The starting design was an 85-residue minibinder that laid two helices against a nuclease from Bacillota.

Target sequence: MNEARIEQRLNKKVKEHGGLAIKFVSPGFAGVPDRLVLFNGSKIAFAELKAPAKKLRLLQQKRKKQLEELGFKVYKIDSYEAVDRMLEEMVT

Starting design: SARARRRRRLKRLLRVALMQMEQVVKYVEDPYDRDEALEILRNFMVKNGVKKSVATRLKKKAIEAAEKGSLTGLREEVQKAIDGL

Predicted starting complex, target first:
Amino acid sequence: MNEARIEQRLNKKVKEHGGLAIKFVSPGFAGVPDRLVLFNGSKIAFAELKAPAKKLRLLQQKRKKQLEELGFKVYKIDSYEAVDRMLEEMVT
Amino acid sequence: SARARRRRRLKRLLRVALMQMEQVVKYVEDPYDRDEALEILRNFMVKNGVKKSVATRLKKKAIEAAEKGSLTGLREEVQKAIDGL
Repeated sequence: MNEARIEQRLNKKVKEHGGLAIKFVSPGFAGVPDRLVLFNGSKIAFAELKAPAKKLRLLQQKRKKQLEELGFKVYKIDSYEAVDRMLEEMVT
Repeated sequence: SARARRRRRLKRLLRVALMQMEQVVKYVEDPYDRDEALEILRNFMVKNGVKKSVATRLKKKAIEAAEKGSLTGLREEVQKAIDGL
């Protein structure tokens, strides 16, 4: 199962639940998650779909912790099952 | 102190919120979807301790940024909010 199919499922499933998944791109700001997911009711999450280059693994972990300290949820989305788990947590 | 830690946390939250609003402005083309996304962000900021008047003004500046094609006003307003903490 490739990244493009997982991305399509994420976008489709988020939209089916009244949300929006958009790119999260910040040139010169490495390690941030690549998706911002927004749901009604002030529910916000970040999603990591693309695995980072090996040299950026620690930075990605640091960015995840920084965002979690601010109250954002950060999901690793590497399968259809991961999309479903995220939705179960975000929708309930 | 607890007060100083809260101010630092709010400043970081506002910087992340700016990045989020910039992505909405850049990638959400439908004005109704954009308004809804920006409202979600406004509510999240208020829930996390940003003054309602400030969050409302930031949403307004983000809408203007999408209409004008320039992030300058939004970035300035976020910096004002940070400086006022």

On the binder's first helix, Arg9 and Arg12 met target Leu70, while Val16 and Gln20 covered a hydrophobic patch around target Phe72. Met19, Gln23 and Tyr27 lay along the strand and loop running from target Lys23 to Phe29. From the second helix, Ile40 and Phe44 rested on target Ile44 and nearby residues. All structures and binding outcomes here were computed rather than measured. Each mutant was built on and compared with the reference, the best design up to that point.

The predicted result of Phe44Trp was a large loss of binding. Phenylalanine had fitted against target Ile44, Gly71 and Phe72, whereas the mutant could not be placed reliably on the target. The larger indole may not have had room there.

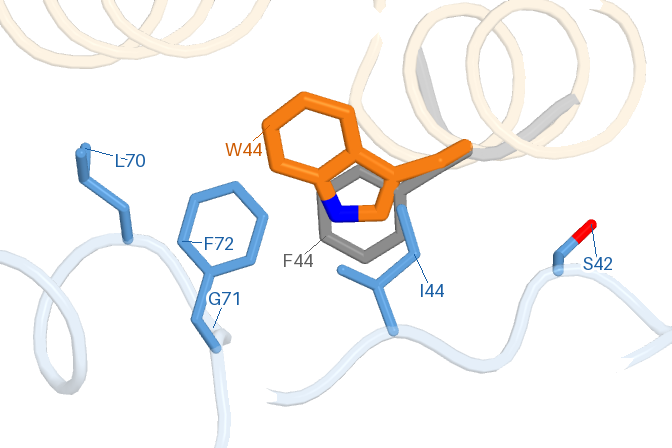
Phe44Trp overlaid on the reference pose, with the old side chain gray, the new one orange and target residues, including Ile44 and Phe72, blue. The close-ups each come from a single predicted structure, whose polar contacts are dashed; the text goes by what most predictions agree on, which may be fewer bonds.

The Met19Tyr mutant was predicted to bind far worse. Methionine had lain against target Phe24 and Phe29, and with tyrosine no dependable binding mode emerged. A flexible chain probably suited these rings better than a rigid, hydroxyl-tipped aromatic.

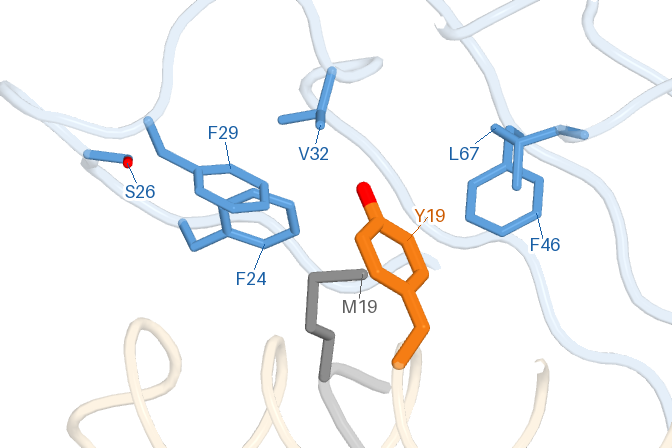
Met19Tyr near target Phe24, Ser26 and Phe29.

Tyr27Gln was rated a better binder in the prediction and became the reference. Tyrosine had only leaned on target Lys23; glutamine kept that contact and hydrogen-bonded to its backbone. The new bond plausibly helped offset the loss of Val28's contacts with target Leu20 and Ile22. Val16 also reached target Phe46, and Gln20 reached target Phe24.

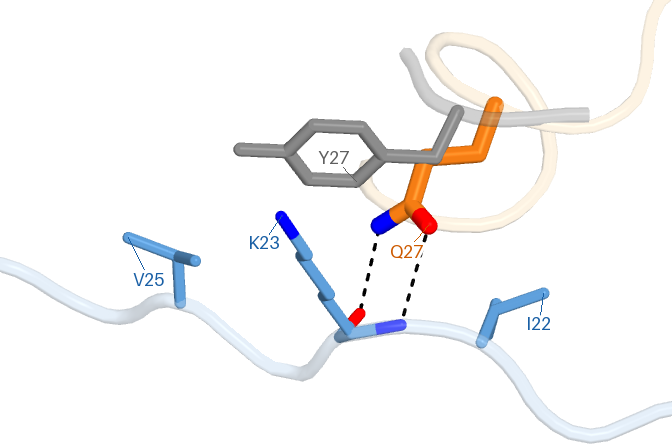
Tyr27Gln beside target Ile22, Lys23 and Val25.

The binder carrying Asp33Gln outperformed the reference in modelled binding, and the substitution was kept. Neither residue at this second-helix position held a steady contact with the target, so the contacts did not explain the gain.

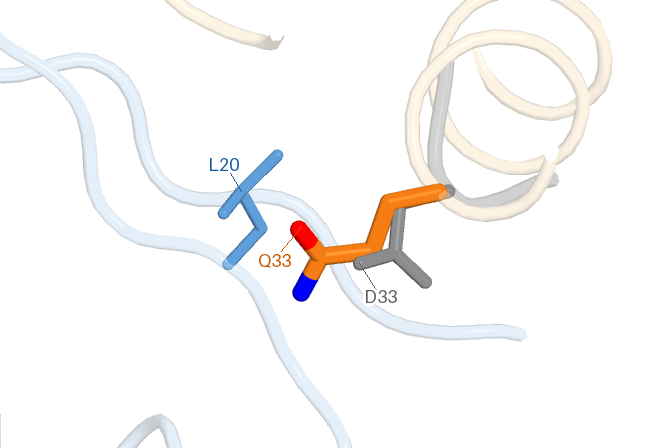
Asp33Gln with target Leu20.

Arg12Ser appeared to leave predicted binding about the same and was not kept. Serine still touched target Leu70, suggesting that arginine's length and charge were dispensable.

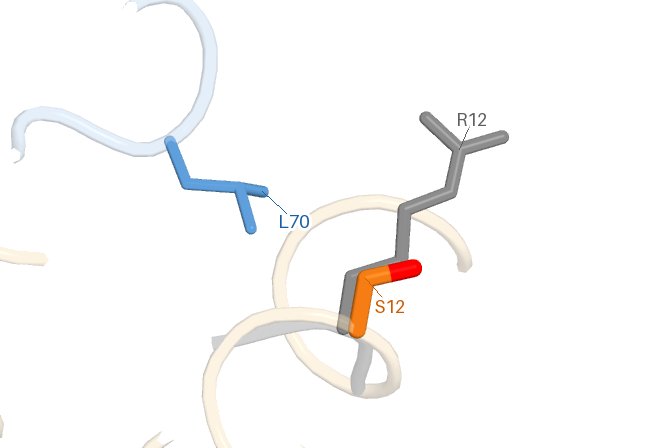
Arg12Ser beside target Leu70.

Carrying Val24Ile + Asn43Thr, the binder was expected to bind much like the reference, and neither substitution was retained. Threonine turned a glancing contact with target Ser42 into a hydrogen bond, and Leu13 reached target Phe72. Val24 had grazed target Ile22 and Leu38, while isoleucine grazed only the former. An added hydrogen bond need not yield a net gain, since polar groups give up bonds to water to form it.

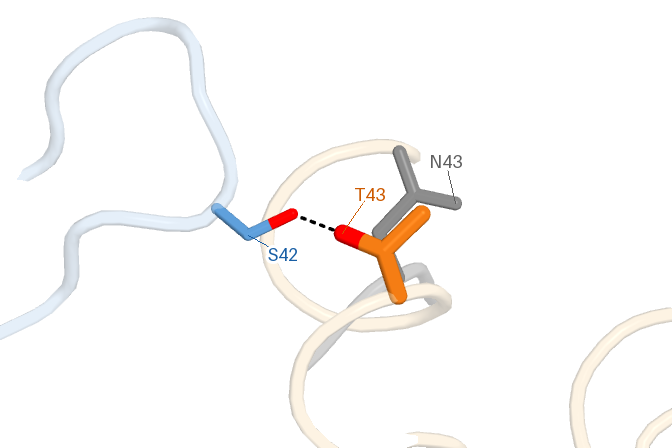
Asn43Thr beside target Ser42.

The computed verdict on Val16Ile was little change, so valine stayed. Isoleucine preserved the contacts with target Phe46, Leu67 and Phe72 and added target Phe29. The patch seemed to accept an extra methyl group without rewarding it.

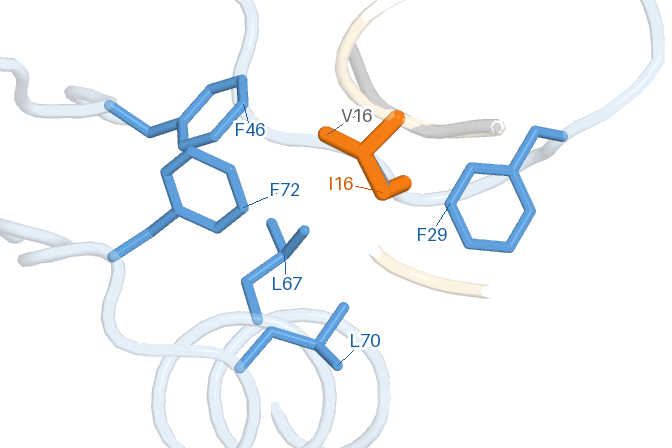
Val16Ile among target Phe29, Phe46, Leu67 and Phe72.

The Gln23Ile + Val24Tyr mutant was predicted to bind far worse, and its placement became uncertain. Gln23 had rested on target Phe24 and Val25 and hydrogen-bonded to the latter's backbone, which an isoleucine side chain cannot do. Tyrosine may also have crowded target Ile22 and Leu38, so the loss could not be assigned to either substitution.

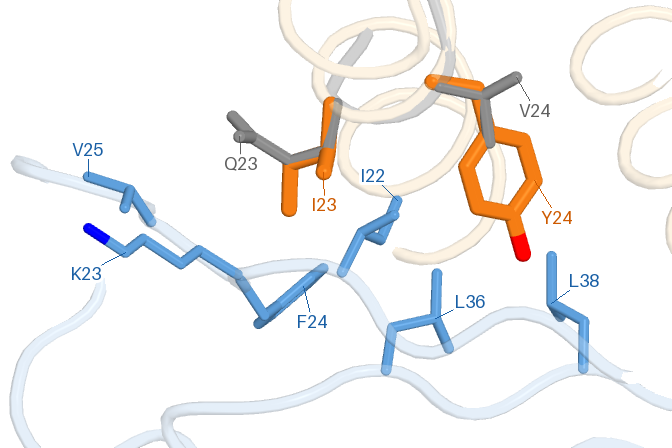
Gln23Ile + Val24Tyr overlaid on the reference pose, near target Ile22, Phe24, Val25 and Leu38.

Ala37Lys registered as a much worse binder in the prediction. Alanine, on the second helix, had just brushed target Leu20 and Leu38, and with lysine no convincing complex formed. A long, charged side chain was probably a poor match for that hydrophobic space.

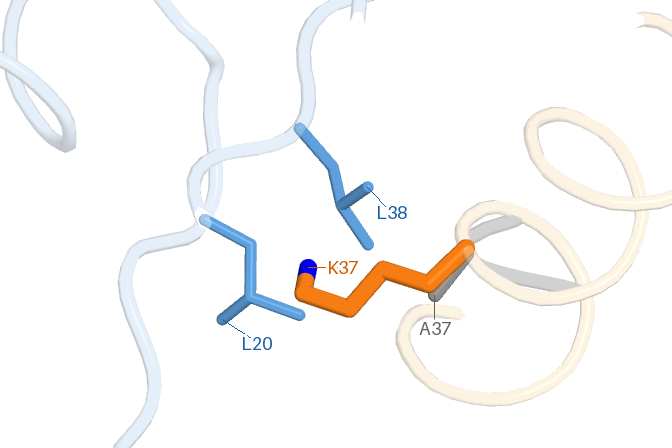
Ala37Lys overlaid on the reference pose, near target Leu20 and Leu38.

The binder carrying Gln23Asp fell far short of the reference in modelled binding. Aspartate still touched target Phe24 but lost both the packing and the backbone hydrogen bond with target Val25. It is shorter than glutamine, negatively charged and unable to donate a side-chain hydrogen bond, and any of these could have mattered.

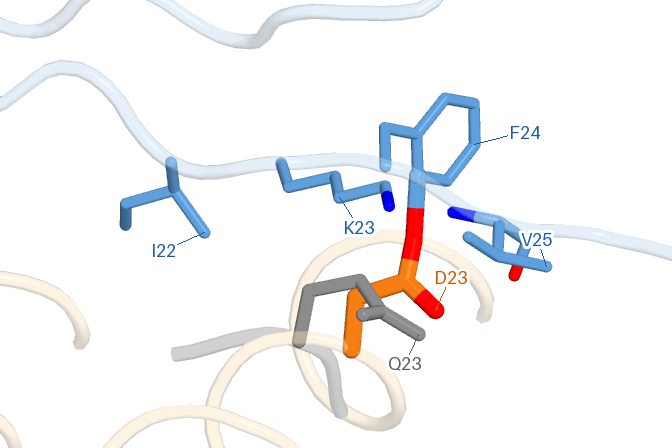
Gln23Asp beside target Phe24 and Val25.

Gln23Asn + Phe44Leu appeared to impair predicted binding severely. Asparagine kept the backbone bond to target Val25 but no longer packed against that residue. Leucine still met target Ile44 and Phe72. Elsewhere, Ile40 lost target Phe39 and Ile44, while Leu13 gained target Phe72. The two smaller side chains may together have loosened the fit.

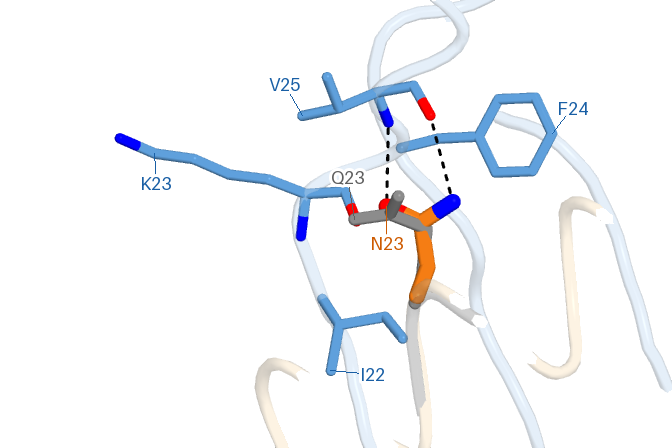
Gln23Asn beside target Phe24 and Val25.

Carrying Asn48Leu, the binder was expected to be far weaker than the reference. Asparagine, on the second helix, had only skimmed target Leu70 and Gly71, yet the mutant had no trustworthy position on the target. Such light contacts did not account for so large a loss.

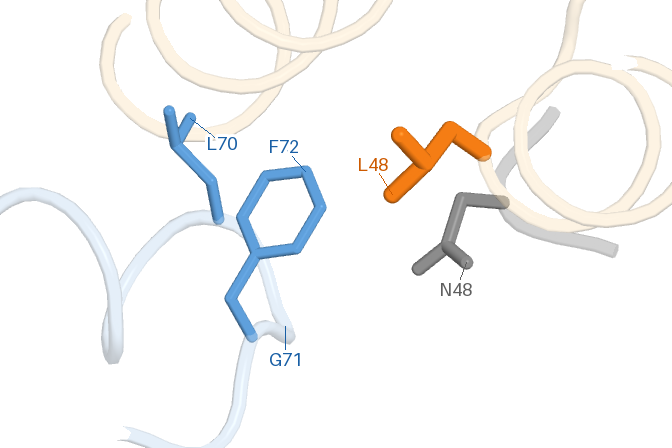
Asn48Leu overlaid on the reference pose, near target Leu70, Gly71 and Phe72.

The predicted result of Phe44Leu alone was a loss. Leucine retained the contacts with target Ile44 and Phe72, and Leu13 again reached target Phe72, but Ile40 lost target Ile44. With tryptophan also disfavored, the site seemed to need phenylalanine's size and shape. The loss was milder than with Gln23Asn + Phe44Leu, implying that Gln23Asn had added its own cost.

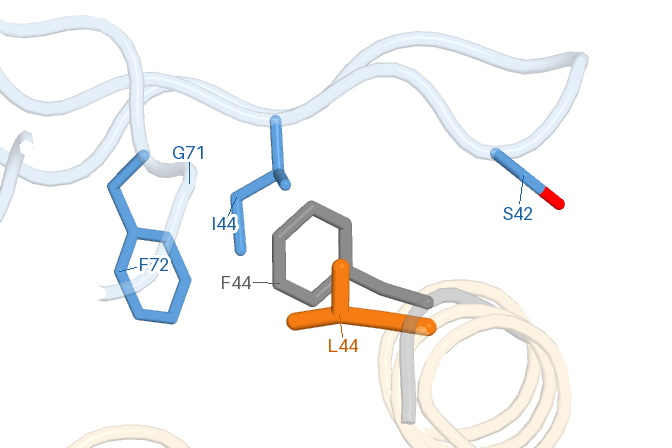
Phe44Leu near target Ile44, Gly71 and Phe72.

The Leu13Ser mutant was predicted to bind far worse. Leucine had made only light contact with target Leu70, but with serine the binding mode was unresolved. Direct contacts offered little explanation; a small polar residue may have weakened the first helix or its packing within the binder.

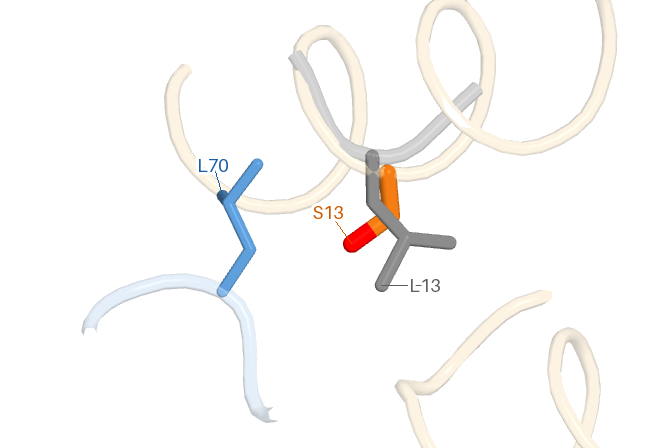
Leu13Ser overlaid on the reference pose, near target Leu70.

Arg9Phe + Glu36Trp was rated a far better binder in the prediction, and both substitutions entered the reference. Glu36 had lacked a steady partner, whereas tryptophan spread across target Gly19, Leu20, Leu38, Phe39 and Asn40 and hydrogen-bonded to the last. Phe9 stayed against target Leu70 but gave up arginine's bonds to the backbone of target Glu69 and Leu70. Leu13 gained target Phe72 and Gln33 gained target Leu20, while Val16 lost target Phe46 and Ile40 lost target Phe39. The surface newly covered by the indole offered a plausible explanation, but neither substitution was tested alone.

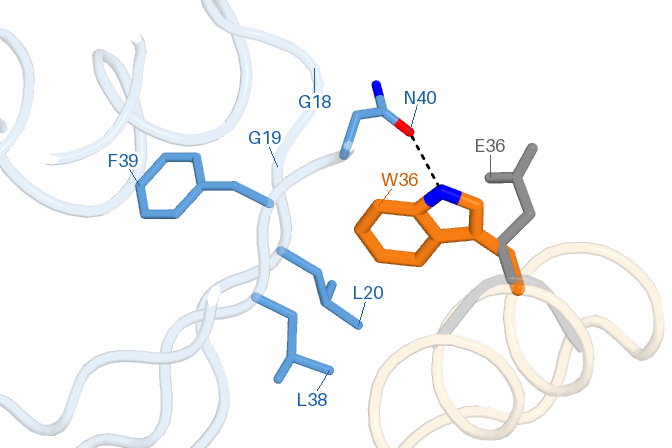
Glu36Trp against target Gly19, Leu20, Leu38, Phe39 and Asn40.

The binder carrying Gln27Ser underperformed the reference in modelled binding. Serine only grazed target Ile22 and Lys23, apparently too short to make glutamine's backbone hydrogen bond. Gln23 also stopped packing against target Val25, and Asn43 lost a hydrogen bond that it made to target Ser42 in the reference.

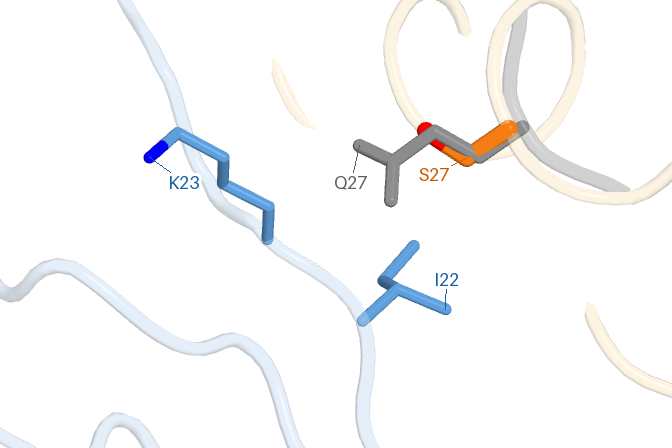
Gln27Ser beside target Ile22 and Lys23.

Arg12Leu appeared to have little effect on predicted binding and was not kept. Leucine met target Leu70 as arginine had, and Val16 now touched it too, without evident benefit.

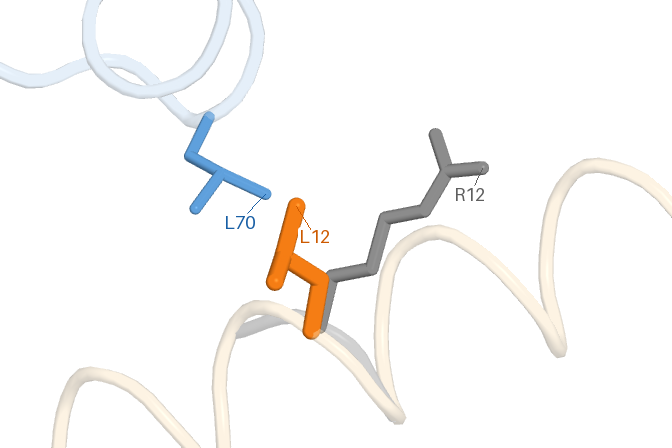
Arg12Leu beside target Leu70.

Carrying Arg12Asn, the binder was expected to bind about as well as the reference, so arginine stayed. Asparagine also rested on target Leu70, a contact that seemed indifferent to whether the side chain was charged, polar or hydrophobic.

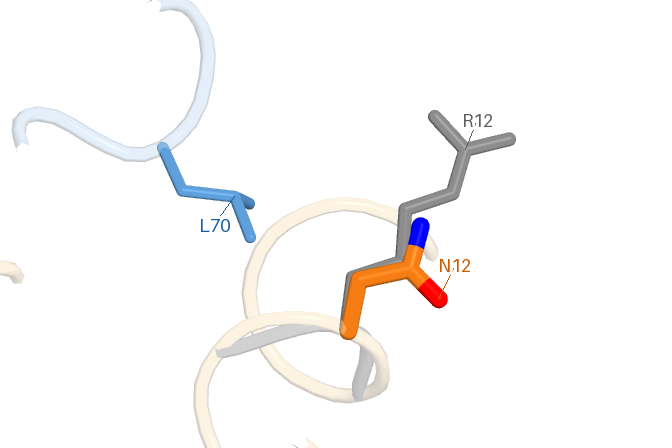
Arg12Asn beside target Leu70.

The best design of the series carried Arg9Phe + Tyr27Gln + Asp33Gln + Glu36Trp and was predicted to bind far better than the starting design, with a confidently modelled interface.

Final design: SARARRRRFLKRLLRVALMQMEQVVKQVEDPYQRDWALEILRNFMVKNGVKKSVATRLKKKAIEAAEKGSLTGLREEVQKAIDGL

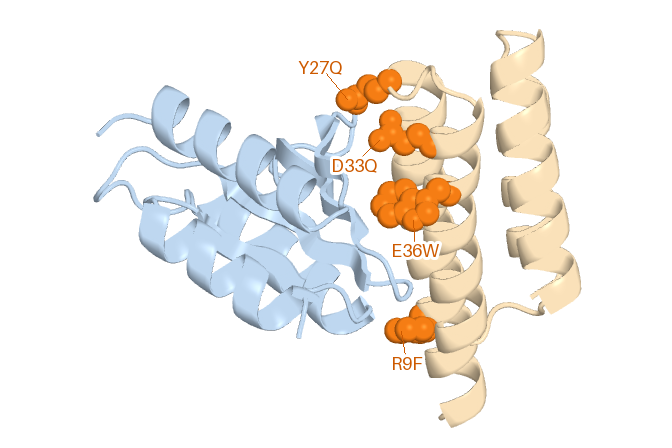
The final complex, with the target pale blue, the binder pale orange and the side chains that differ from the start as orange spheres.

Against this target, the predictions favored closely fitted hydrophobic packing bordered by hydrogen bonds to the backbone. On the first helix, that meant valine or isoleucine at 16 alongside Gln20 over the patch around target Phe72, and flexible Met19 against target Phe24 and Phe29. Glutamines at 23 and 27 supplied amides with enough reach both to pack and to bond to the backbone of target Val25 and Lys23, respectively. On the second helix, Ile40 and Phe44 covered target Ile44. Trp36 over target Leu20 and Leu38 was favored jointly with Phe9 on the first helix, and glutamine was preferred to aspartate at 33 for unclear reasons. Binder position 12 accepted every replacement tried.

The predictions argued against shortening Gln23 or Gln27, resizing Phe44 in either direction, or placing tyrosine at binder position 19. They also favored preserving Leu13, Ala37 and Asn48, where contact with the target was light but a side chain of different character brought a large predicted loss.